Biochemist: The target is an SCP2 domain-containing protein from Rhodotorula.

Target sequence: MSIAVSEIPSTKLFDLIKEGLEGMSDKEKKDNIKKVNGIFEMNVKSGSNEATYTIDLKKEGKVYKGSAKPKADVTISLQDDVFQQLADGKINGQKAFMSGKLKVRGNIMLATKLDTVLKGAQKKANL

Starting binder: DEEEIEKLMEIIQKYFDLIDLVEEYMERNPGKLDKEDVRRLRRFIRFLRDIRRIYVEKLEEKLQ

Predicted structure:
Amino acid sequence: MSIAVSEIPSTKLFDLIKEGLEGMSDKEKKDNIKKVNGIFEMNVKSGSNEATYTIDLKKEGKVYKGSAKPKADVTISLQDDVFQQLADGKINGQKAFMSGKLKVRGNIMLATKLDTVLKGAQKKANL
Amino acid sequence: DEEEIEKLMEIIQKYFDLIDLVEEYMERNPGKLDKEDVRRLRRFIRFLRDIRRIYVEKLEEKLQ
């Protein structure tokens, strides 16, 4: 029951993680869900090929192809060649993020909201 | 500020815990993972650490 996309060889990683989770006892799976308590969604593109995978370590302890249900805590999107270079240590994750080659959603979009949150926190602290 | 710091810490912890899980998987299954599988998992760990670093740097900025 492979979920890999052959045109994007990096996606074999998700078969491997899926197998790892399926090989766990019920206790181990529950412990890891409690520990991680997170849903990670990854979108990988290569030319005209694209695949989205979800690592659900919050609800079901499963890896599946497709967008997260329920909504992911973290979403990662990148071209496969960028993934390969990051995984090999050939490029810097911070630079890839700043240049838009690596898109990460979860809390990075807080620059504009920071002022609002700080003002809210000040009011709350004064009560 | 406090809420944003708390959210950053939660995300950083989620990445740390995922990395730890992948590392434990490799440690507990040496006979079931061939050389290519181990390489894939190590590369994934490096990737996750690099992403976690982005959040750590953002947190450091907020803490001065």

All structures and binding outcomes here are computed predictions, not assay measurements.

Is predicted binding enhanced by Ile51Leu with Ile54Tyr?

Structural biologist: No, greatly diminished. The binder's Ile51 rests against target Ile76, Leu102 and Val104, and its Ile54 against target Gly93 and Phe97. The mutant has no reliable pose. Altered branching or tyrosine's bulk may spoil the fit, but neither substitution is isolated.

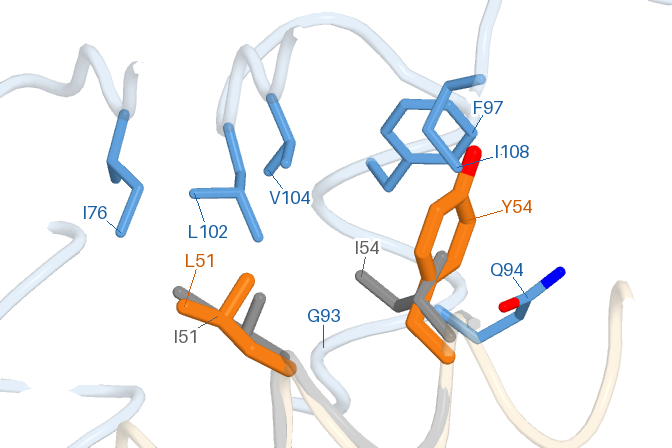
Ile51Leu and Ile54Tyr overlaid on the earlier pose near target Ile76, Phe97 and Val104, with old side chains gray, new ones orange and target residues blue. Each close-up shows one of several predicted models, with close polar atoms joined by dashes; a bond that most other predictions lack is treated as absent in the text.

Biochemist: How does predicted affinity change with Leu21Met?

Structural biologist: It holds steady. The binder's Leu21 touches target Met24, Asn32 and Leu57. Methionine, similarly hydrophobic, keeps these and adds the target's own Leu21 as the pose shifts. The starting design stays.

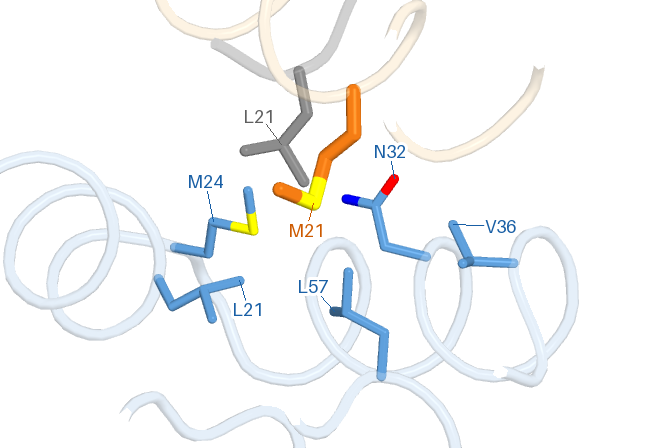
Leu21Met with target Leu21, Met24, Asn32 and Leu57.

Biochemist: Is Phe44Arg with Phe47Lys a predicted gain or loss?

Structural biologist: Seemingly a large loss. The binder's Phe44 contacts target Leu13, Ile17, Met42 and Ile55, while its Phe47 meets target Met42, Ile76, Leu78, Phe83 and Leu86. Neither replacement finds a stable contact, and the pose changes. Such an oily surface probably offers charges nothing in exchange for the water they shed.

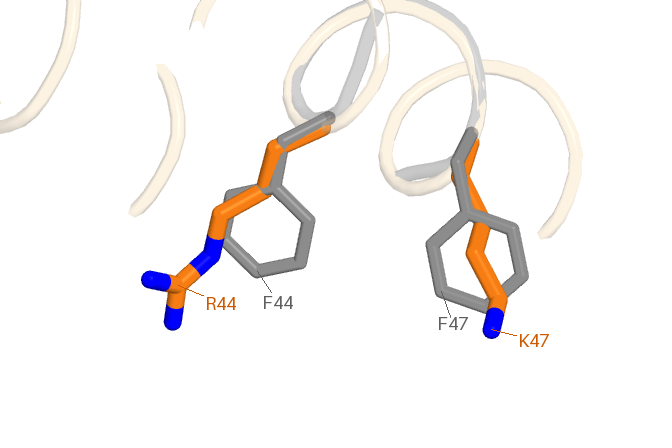
Phe44Arg and Phe47Lys, with the old binder laid onto the new pose.

Biochemist: How does Asp17Phe rank against the best design so far?

Structural biologist: Above it, in predicted binding. Both side chains lie against target Lys35 and Val36, but a ring plausibly suits valine and lysine's hydrocarbon stem better. Binder Leu21 also reaches target Leu21, although binder Asp20 loses its salt bridge to target Lys35. Phe17 is carried forward.

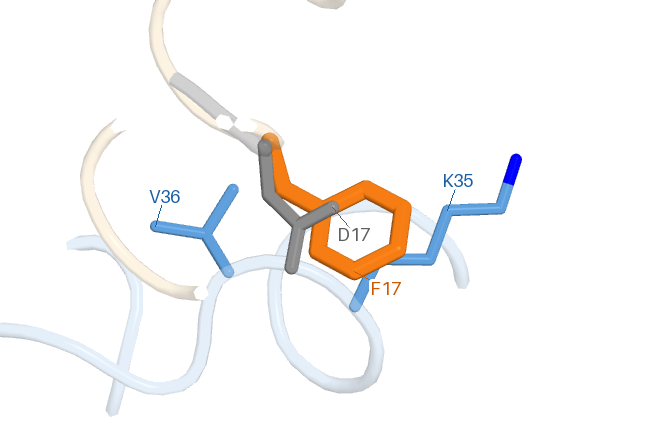
Asp17Phe with target Lys35 and Val36.

Biochemist: With Arg40His and Arg43Leu, would predicted binding suffer?

Structural biologist: Yes, it would. Binder His40 removes a positive charge from beside target Lys12 and hydrogen-bonds to the backbone of target Pro9. But binder Arg43's hydrogen bonds to target Gln84 and salt bridge to Asp88 vanish, leaving leucine touching only Ala87. That may be the greater cost, though the substitutions come together.

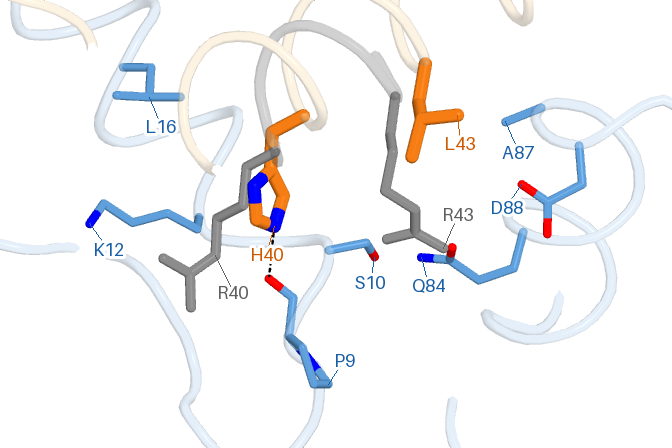
Arg40His and Arg43Leu with target Pro9, Lys12, Gln84, Ala87 and Asp88.

Biochemist: Does Tyr25Leu with Ile54Asn enhance modelled binding?

Structural biologist: No, it is sharply diminished. Binder Leu25 touches target Ile17, Gly20 and Met24, but cannot make tyrosine's hydrogen bond to the backbone of target Leu16. Binder Asn54 bonds to the backbone of target Gln94 while leaving Gly93 and Phe97, and binder Ile51 loses target Ile76 and Val104. Either substitution could be responsible.

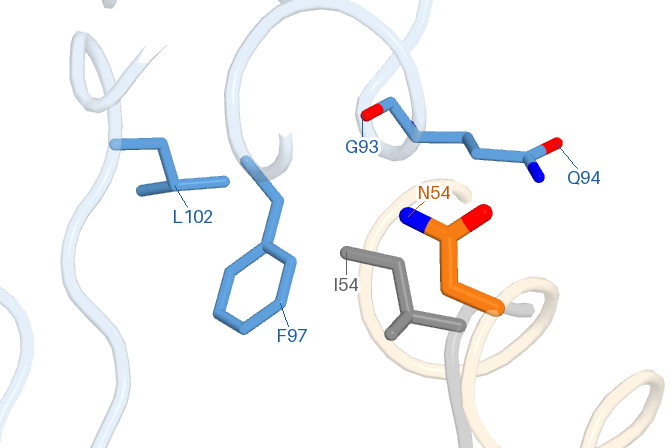
Ile54Asn with target Gly93, Gln94 and Phe97.

Biochemist: What happens to predicted affinity with Gln13Asn and Phe47Lys?

Structural biologist: It falls. Binder Lys47 holds none of phenylalanine's hydrophobic contacts, and the pose changes. Binder Gln13 only grazes target Lys35, whereas Asn13 meets target Phe97, Ile108 and the Val104 backbone. Those contacts probably reflect the relocated binder.

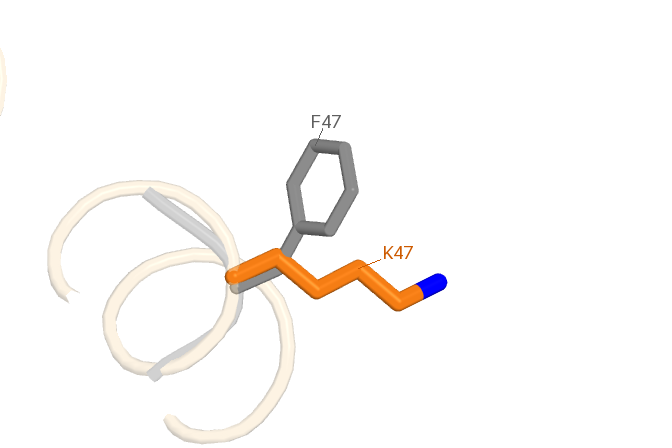
Phe47Lys, with the old binder laid onto the new pose.

Biochemist: With Phe17 now present, is Leu21Met a predicted gain or loss?

Structural biologist: Seemingly neither. Leucine and methionine both touch target Leu21, Met24, Asn32 and Leu57, so the swap adds no partner, while binder Lys14 slips off target Phe40. Leucine stays.

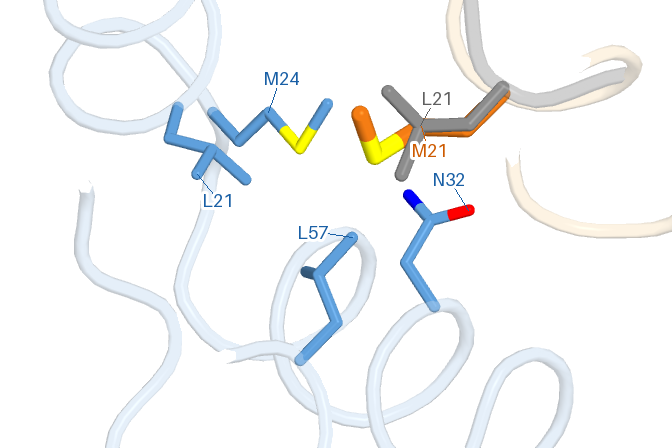
Leu21Met with target Leu21, Met24, Asn32 and Leu57.

Biochemist: Where does Leu21Ser rank in predicted binding?

Structural biologist: Far below the best design so far. Serine keeps no lasting hold on the patch around target Met24 and Leu57, and the binder sits differently. Since methionine is tolerated, this position seems to need hydrophobic bulk more than one exact shape.

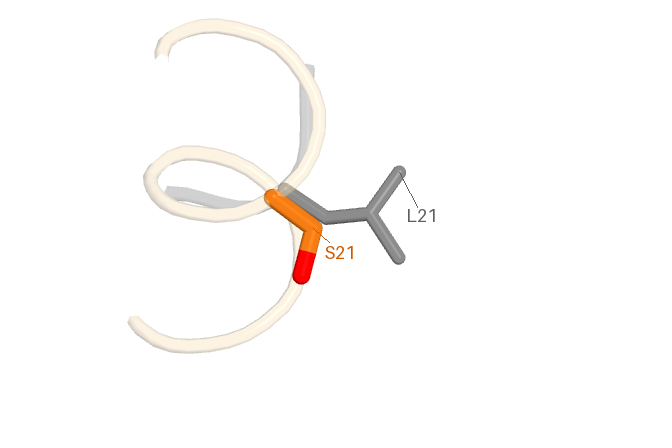
Leu21Ser, with the old binder laid onto the new pose.

Biochemist: Would Arg43His hurt predicted binding?

Structural biologist: Yes, it would suffer. Histidine retains target Ala87 but loses the hydrogen bonds to Gln84 and the salt bridge to Asp88, and the pose shifts. This lone substitution suggests that arginine's reach and charge matter, as histidine is shorter and mostly neutral.

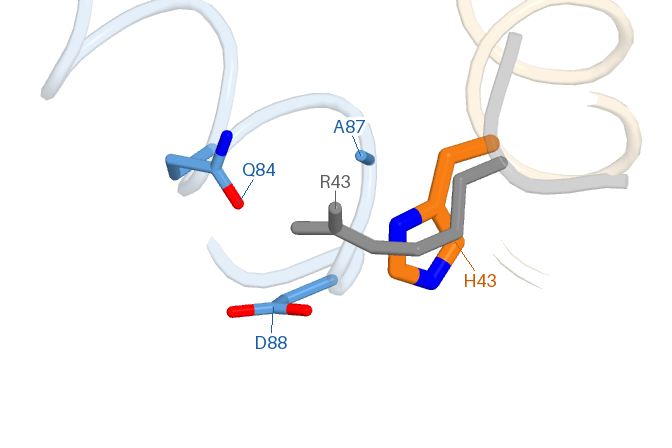
Arg43His with target Gln84, Ala87 and Asp88.

Biochemist: Is predicted binding enhanced by Lys7Glu with Lys58Leu?

Structural biologist: Yes, enhanced. Binder Glu7 rests on target Leu110, which lysine only brushes, while neither residue at binder position 58 makes a consistent contact. Elsewhere, binder Glu57 gains a hydrogen bond to target Gln94, and binder Lys14 touches target Asn37. These contacts don't settle which substitution helps. Both are carried forward.

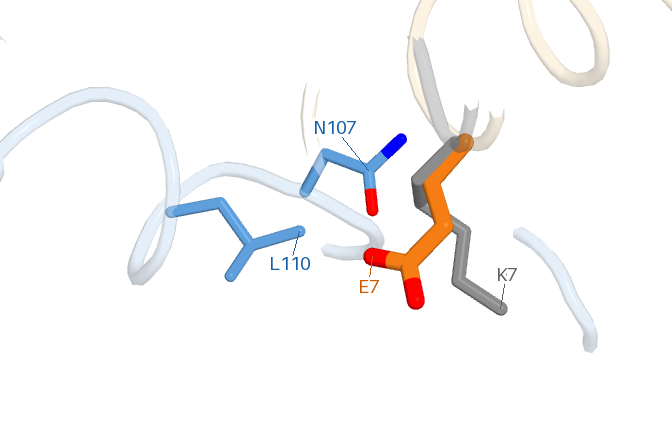
Lys7Glu near target Asn107 and Leu110, with the old binder laid onto the new pose.

Biochemist: Describe the change in predicted affinity from Leu18Ala with Arg43Ser.

Structural biologist: It falls steeply. Binder Leu18 sits on target Phe40, which alanine scarcely reaches. Binder Ser43 keeps target Ala87 but loses Gln84 and Asp88, and binder Tyr25 loses its bond to the target backbone. Both helices give up contacts, so the cost may be shared.

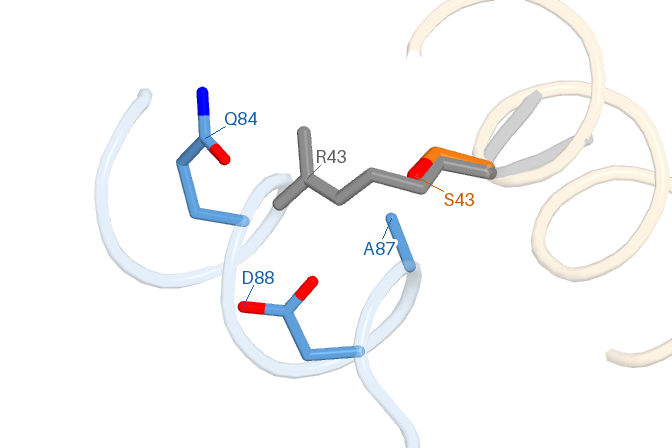
Arg43Ser with target Gln84, Ala87 and Asp88.

Biochemist: Is Leu8Phe with Arg40Gln a gain or loss for modelled binding?

Structural biologist: Seemingly a loss. Binder Phe8 reaches target Leu110, where leucine only skims Asn107. Binder Gln40 removes the like-charge pairing with target Lys12, but also arginine's packing against Lys12 and Leu16, only grazing the latter. That packing may outweigh the repulsion, or Phe8 may fit poorly.

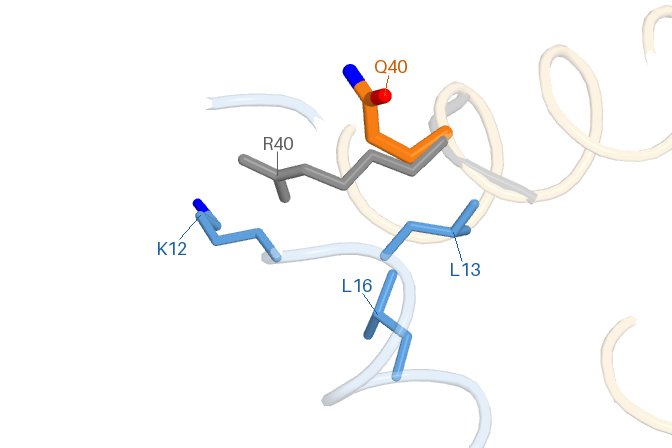
Arg40Gln with target Lys12, Leu13 and Leu16.

Biochemist: How does Phe47Lys alone rank?

Structural biologist: Far below the best design so far in predicted binding. The contacts with target Met42, Ile76, Leu78, Phe83 and Leu86 disappear, and the pose changes. With no accompanying substitution, this points to the binder's Phe47 as a hydrophobic anchor.

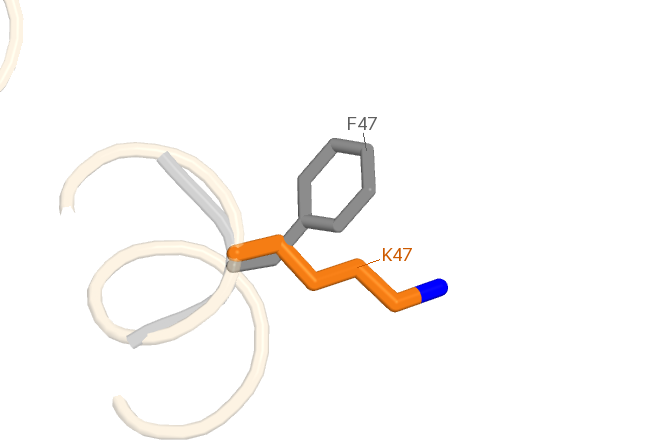
Phe47Lys, with the old binder laid onto the new pose.

Biochemist: If Glu61Val is made, does predicted binding suffer?

Structural biologist: No, it holds steady. Glutamate has no regular partner, while valine touches target Val117. A small contact near the binder's end apparently adds little, so Glu61 stays.

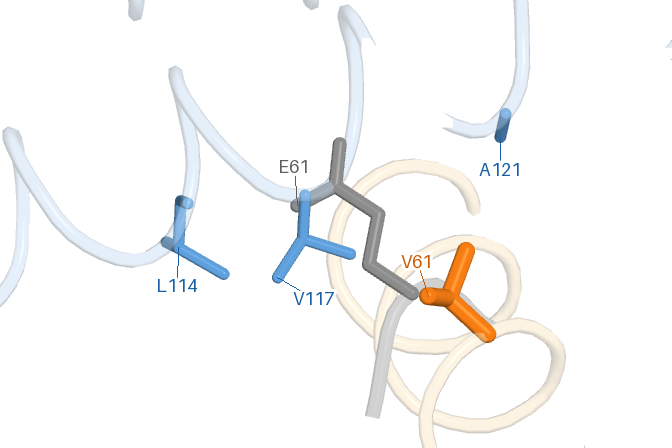
Glu61Val with target Leu114, Val117 and Ala121.

Biochemist: Does Glu7Asn enhance predicted binding?

Structural biologist: No, it is essentially unaltered. The shorter asparagine loses glutamate's contact with target Leu110, suggesting that this contact is dispensable. The substitution is not kept.

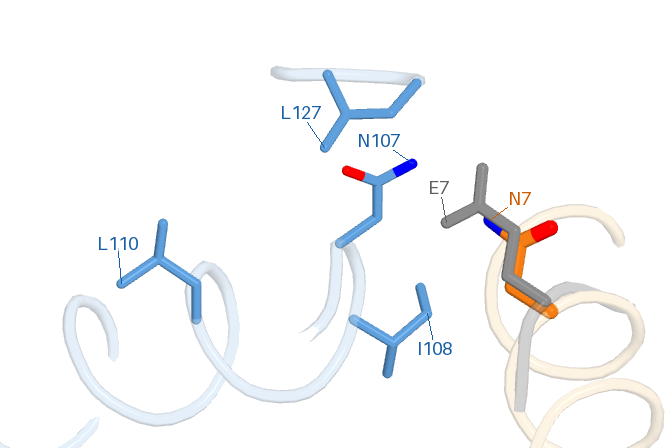
Glu7Asn with target Asn107, Ile108 and Leu110.

Biochemist: How does predicted affinity respond to the reversion Glu7Lys?

Structural biologist: It stays about level. Lysine leaves target Leu110 and just brushes Asn107. Negative, neutral and positive residues all serve here, so the earlier gain more likely comes from Lys58Leu, despite its lack of a steady contact in that mutant. Glu7 remains.

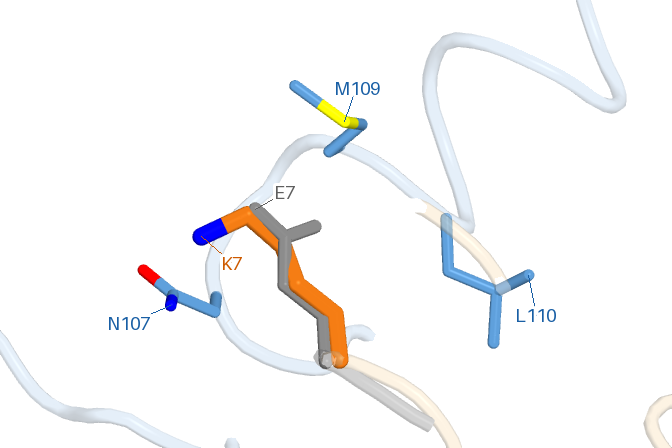
Glu7Lys with target Asn107, Met109 and Leu110.

Biochemist: Is Phe44Trp with Arg46Leu a predicted gain or loss?

Structural biologist: Seemingly a loss. Binder Trp44 keeps target Leu13, Ile17 and Phe83 and adds Ile55. Binder Leu46 hardly reaches target Ala87, whereas arginine lies against both Ala87 and Asp88. The larger ring may crowd its site, or the lost positive charge near target Asp88 may matter.

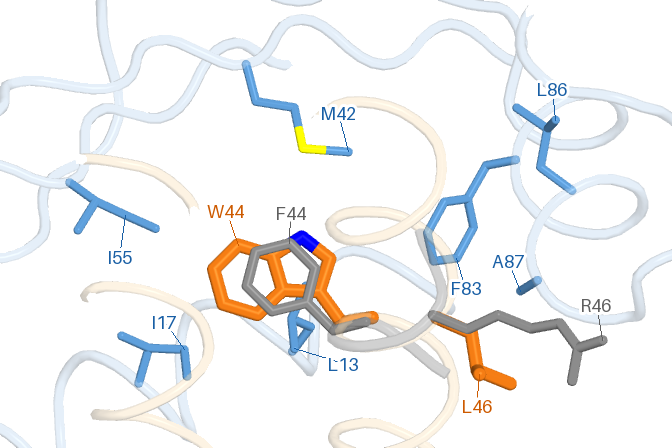
Phe44Trp and Arg46Leu with target Leu13, Ile17, Ile55, Phe83 and Ala87.

Biochemist: Where does Tyr15Phe with Glu57Asp rank?

Structural biologist: Above the best design so far in predicted binding, and both are kept. Binder Phe15 retains tyrosine's contacts with target Phe40 and Val74, and shedding the hydroxyl may suit that nonpolar surface. Binder Asp57 loses the hydrogen bond to target Gln94, while binder Phe44 gains target Ile55. Neither substitution can be credited alone.

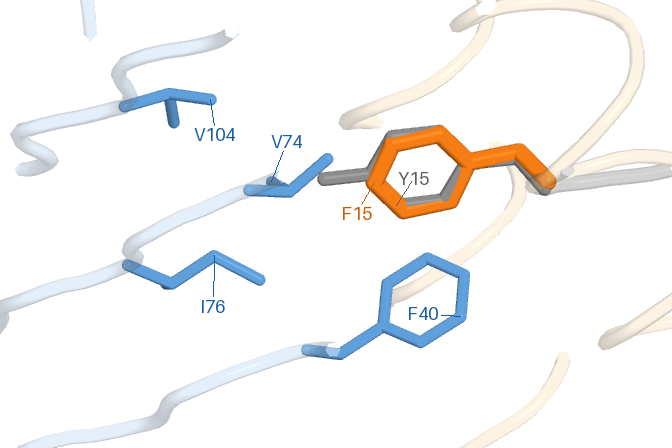
Tyr15Phe with target Phe40, Val74, Ile76 and Val104.

Biochemist: Which design is best overall?

Structural biologist: That one, carrying Lys7Glu, Tyr15Phe, Asp17Phe, Glu57Asp and Lys58Leu. Its predicted binding is far better than the starting design's, with a confidently modelled interface in which binder Leu58 now touches target Leu114.

Final binder: DEEEIEELMEIIQKFFFLIDLVEEYMERNPGKLDKEDVRRLRRFIRFLRDIRRIYVDLLEEKLQ

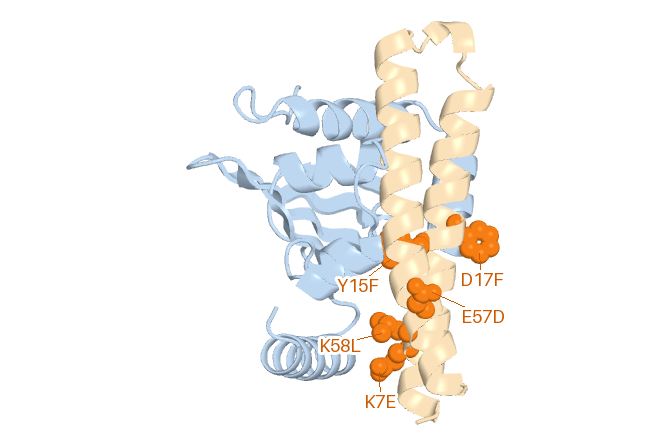
The final complex, with the target pale blue, the binder pale orange and side chains that differ from the start as orange spheres.

Biochemist: What does this target want from a binder?

Structural biologist: The predictions favor a broad hydrophobic face across both helices. Single substitutions support binder Phe47 against the patch around target Ile76 and Phe83, leucine or methionine at binder position 21 near target Met24 and Leu57, and binder Phe17 over target Lys35 and Val36. They also support binder Arg43, whose long, charged side chain reaches target Gln84 and Asp88.

Paired substitutions suggest, less firmly, keeping the binder's nonpolar Phe15, Leu18, Phe44, Ile51, Ile54 and Leu58, its Tyr25 for the bond to the target backbone, and its Arg40 and Arg46. Binder positions 7 and 61 look tolerant.

The predictions disfavor putting charge into the hydrophobic center, shrinking binder Leu21 to a small polar residue, or replacing binder Arg43 with something shorter and uncharged. An extra contact alone does not ensure better predicted binding.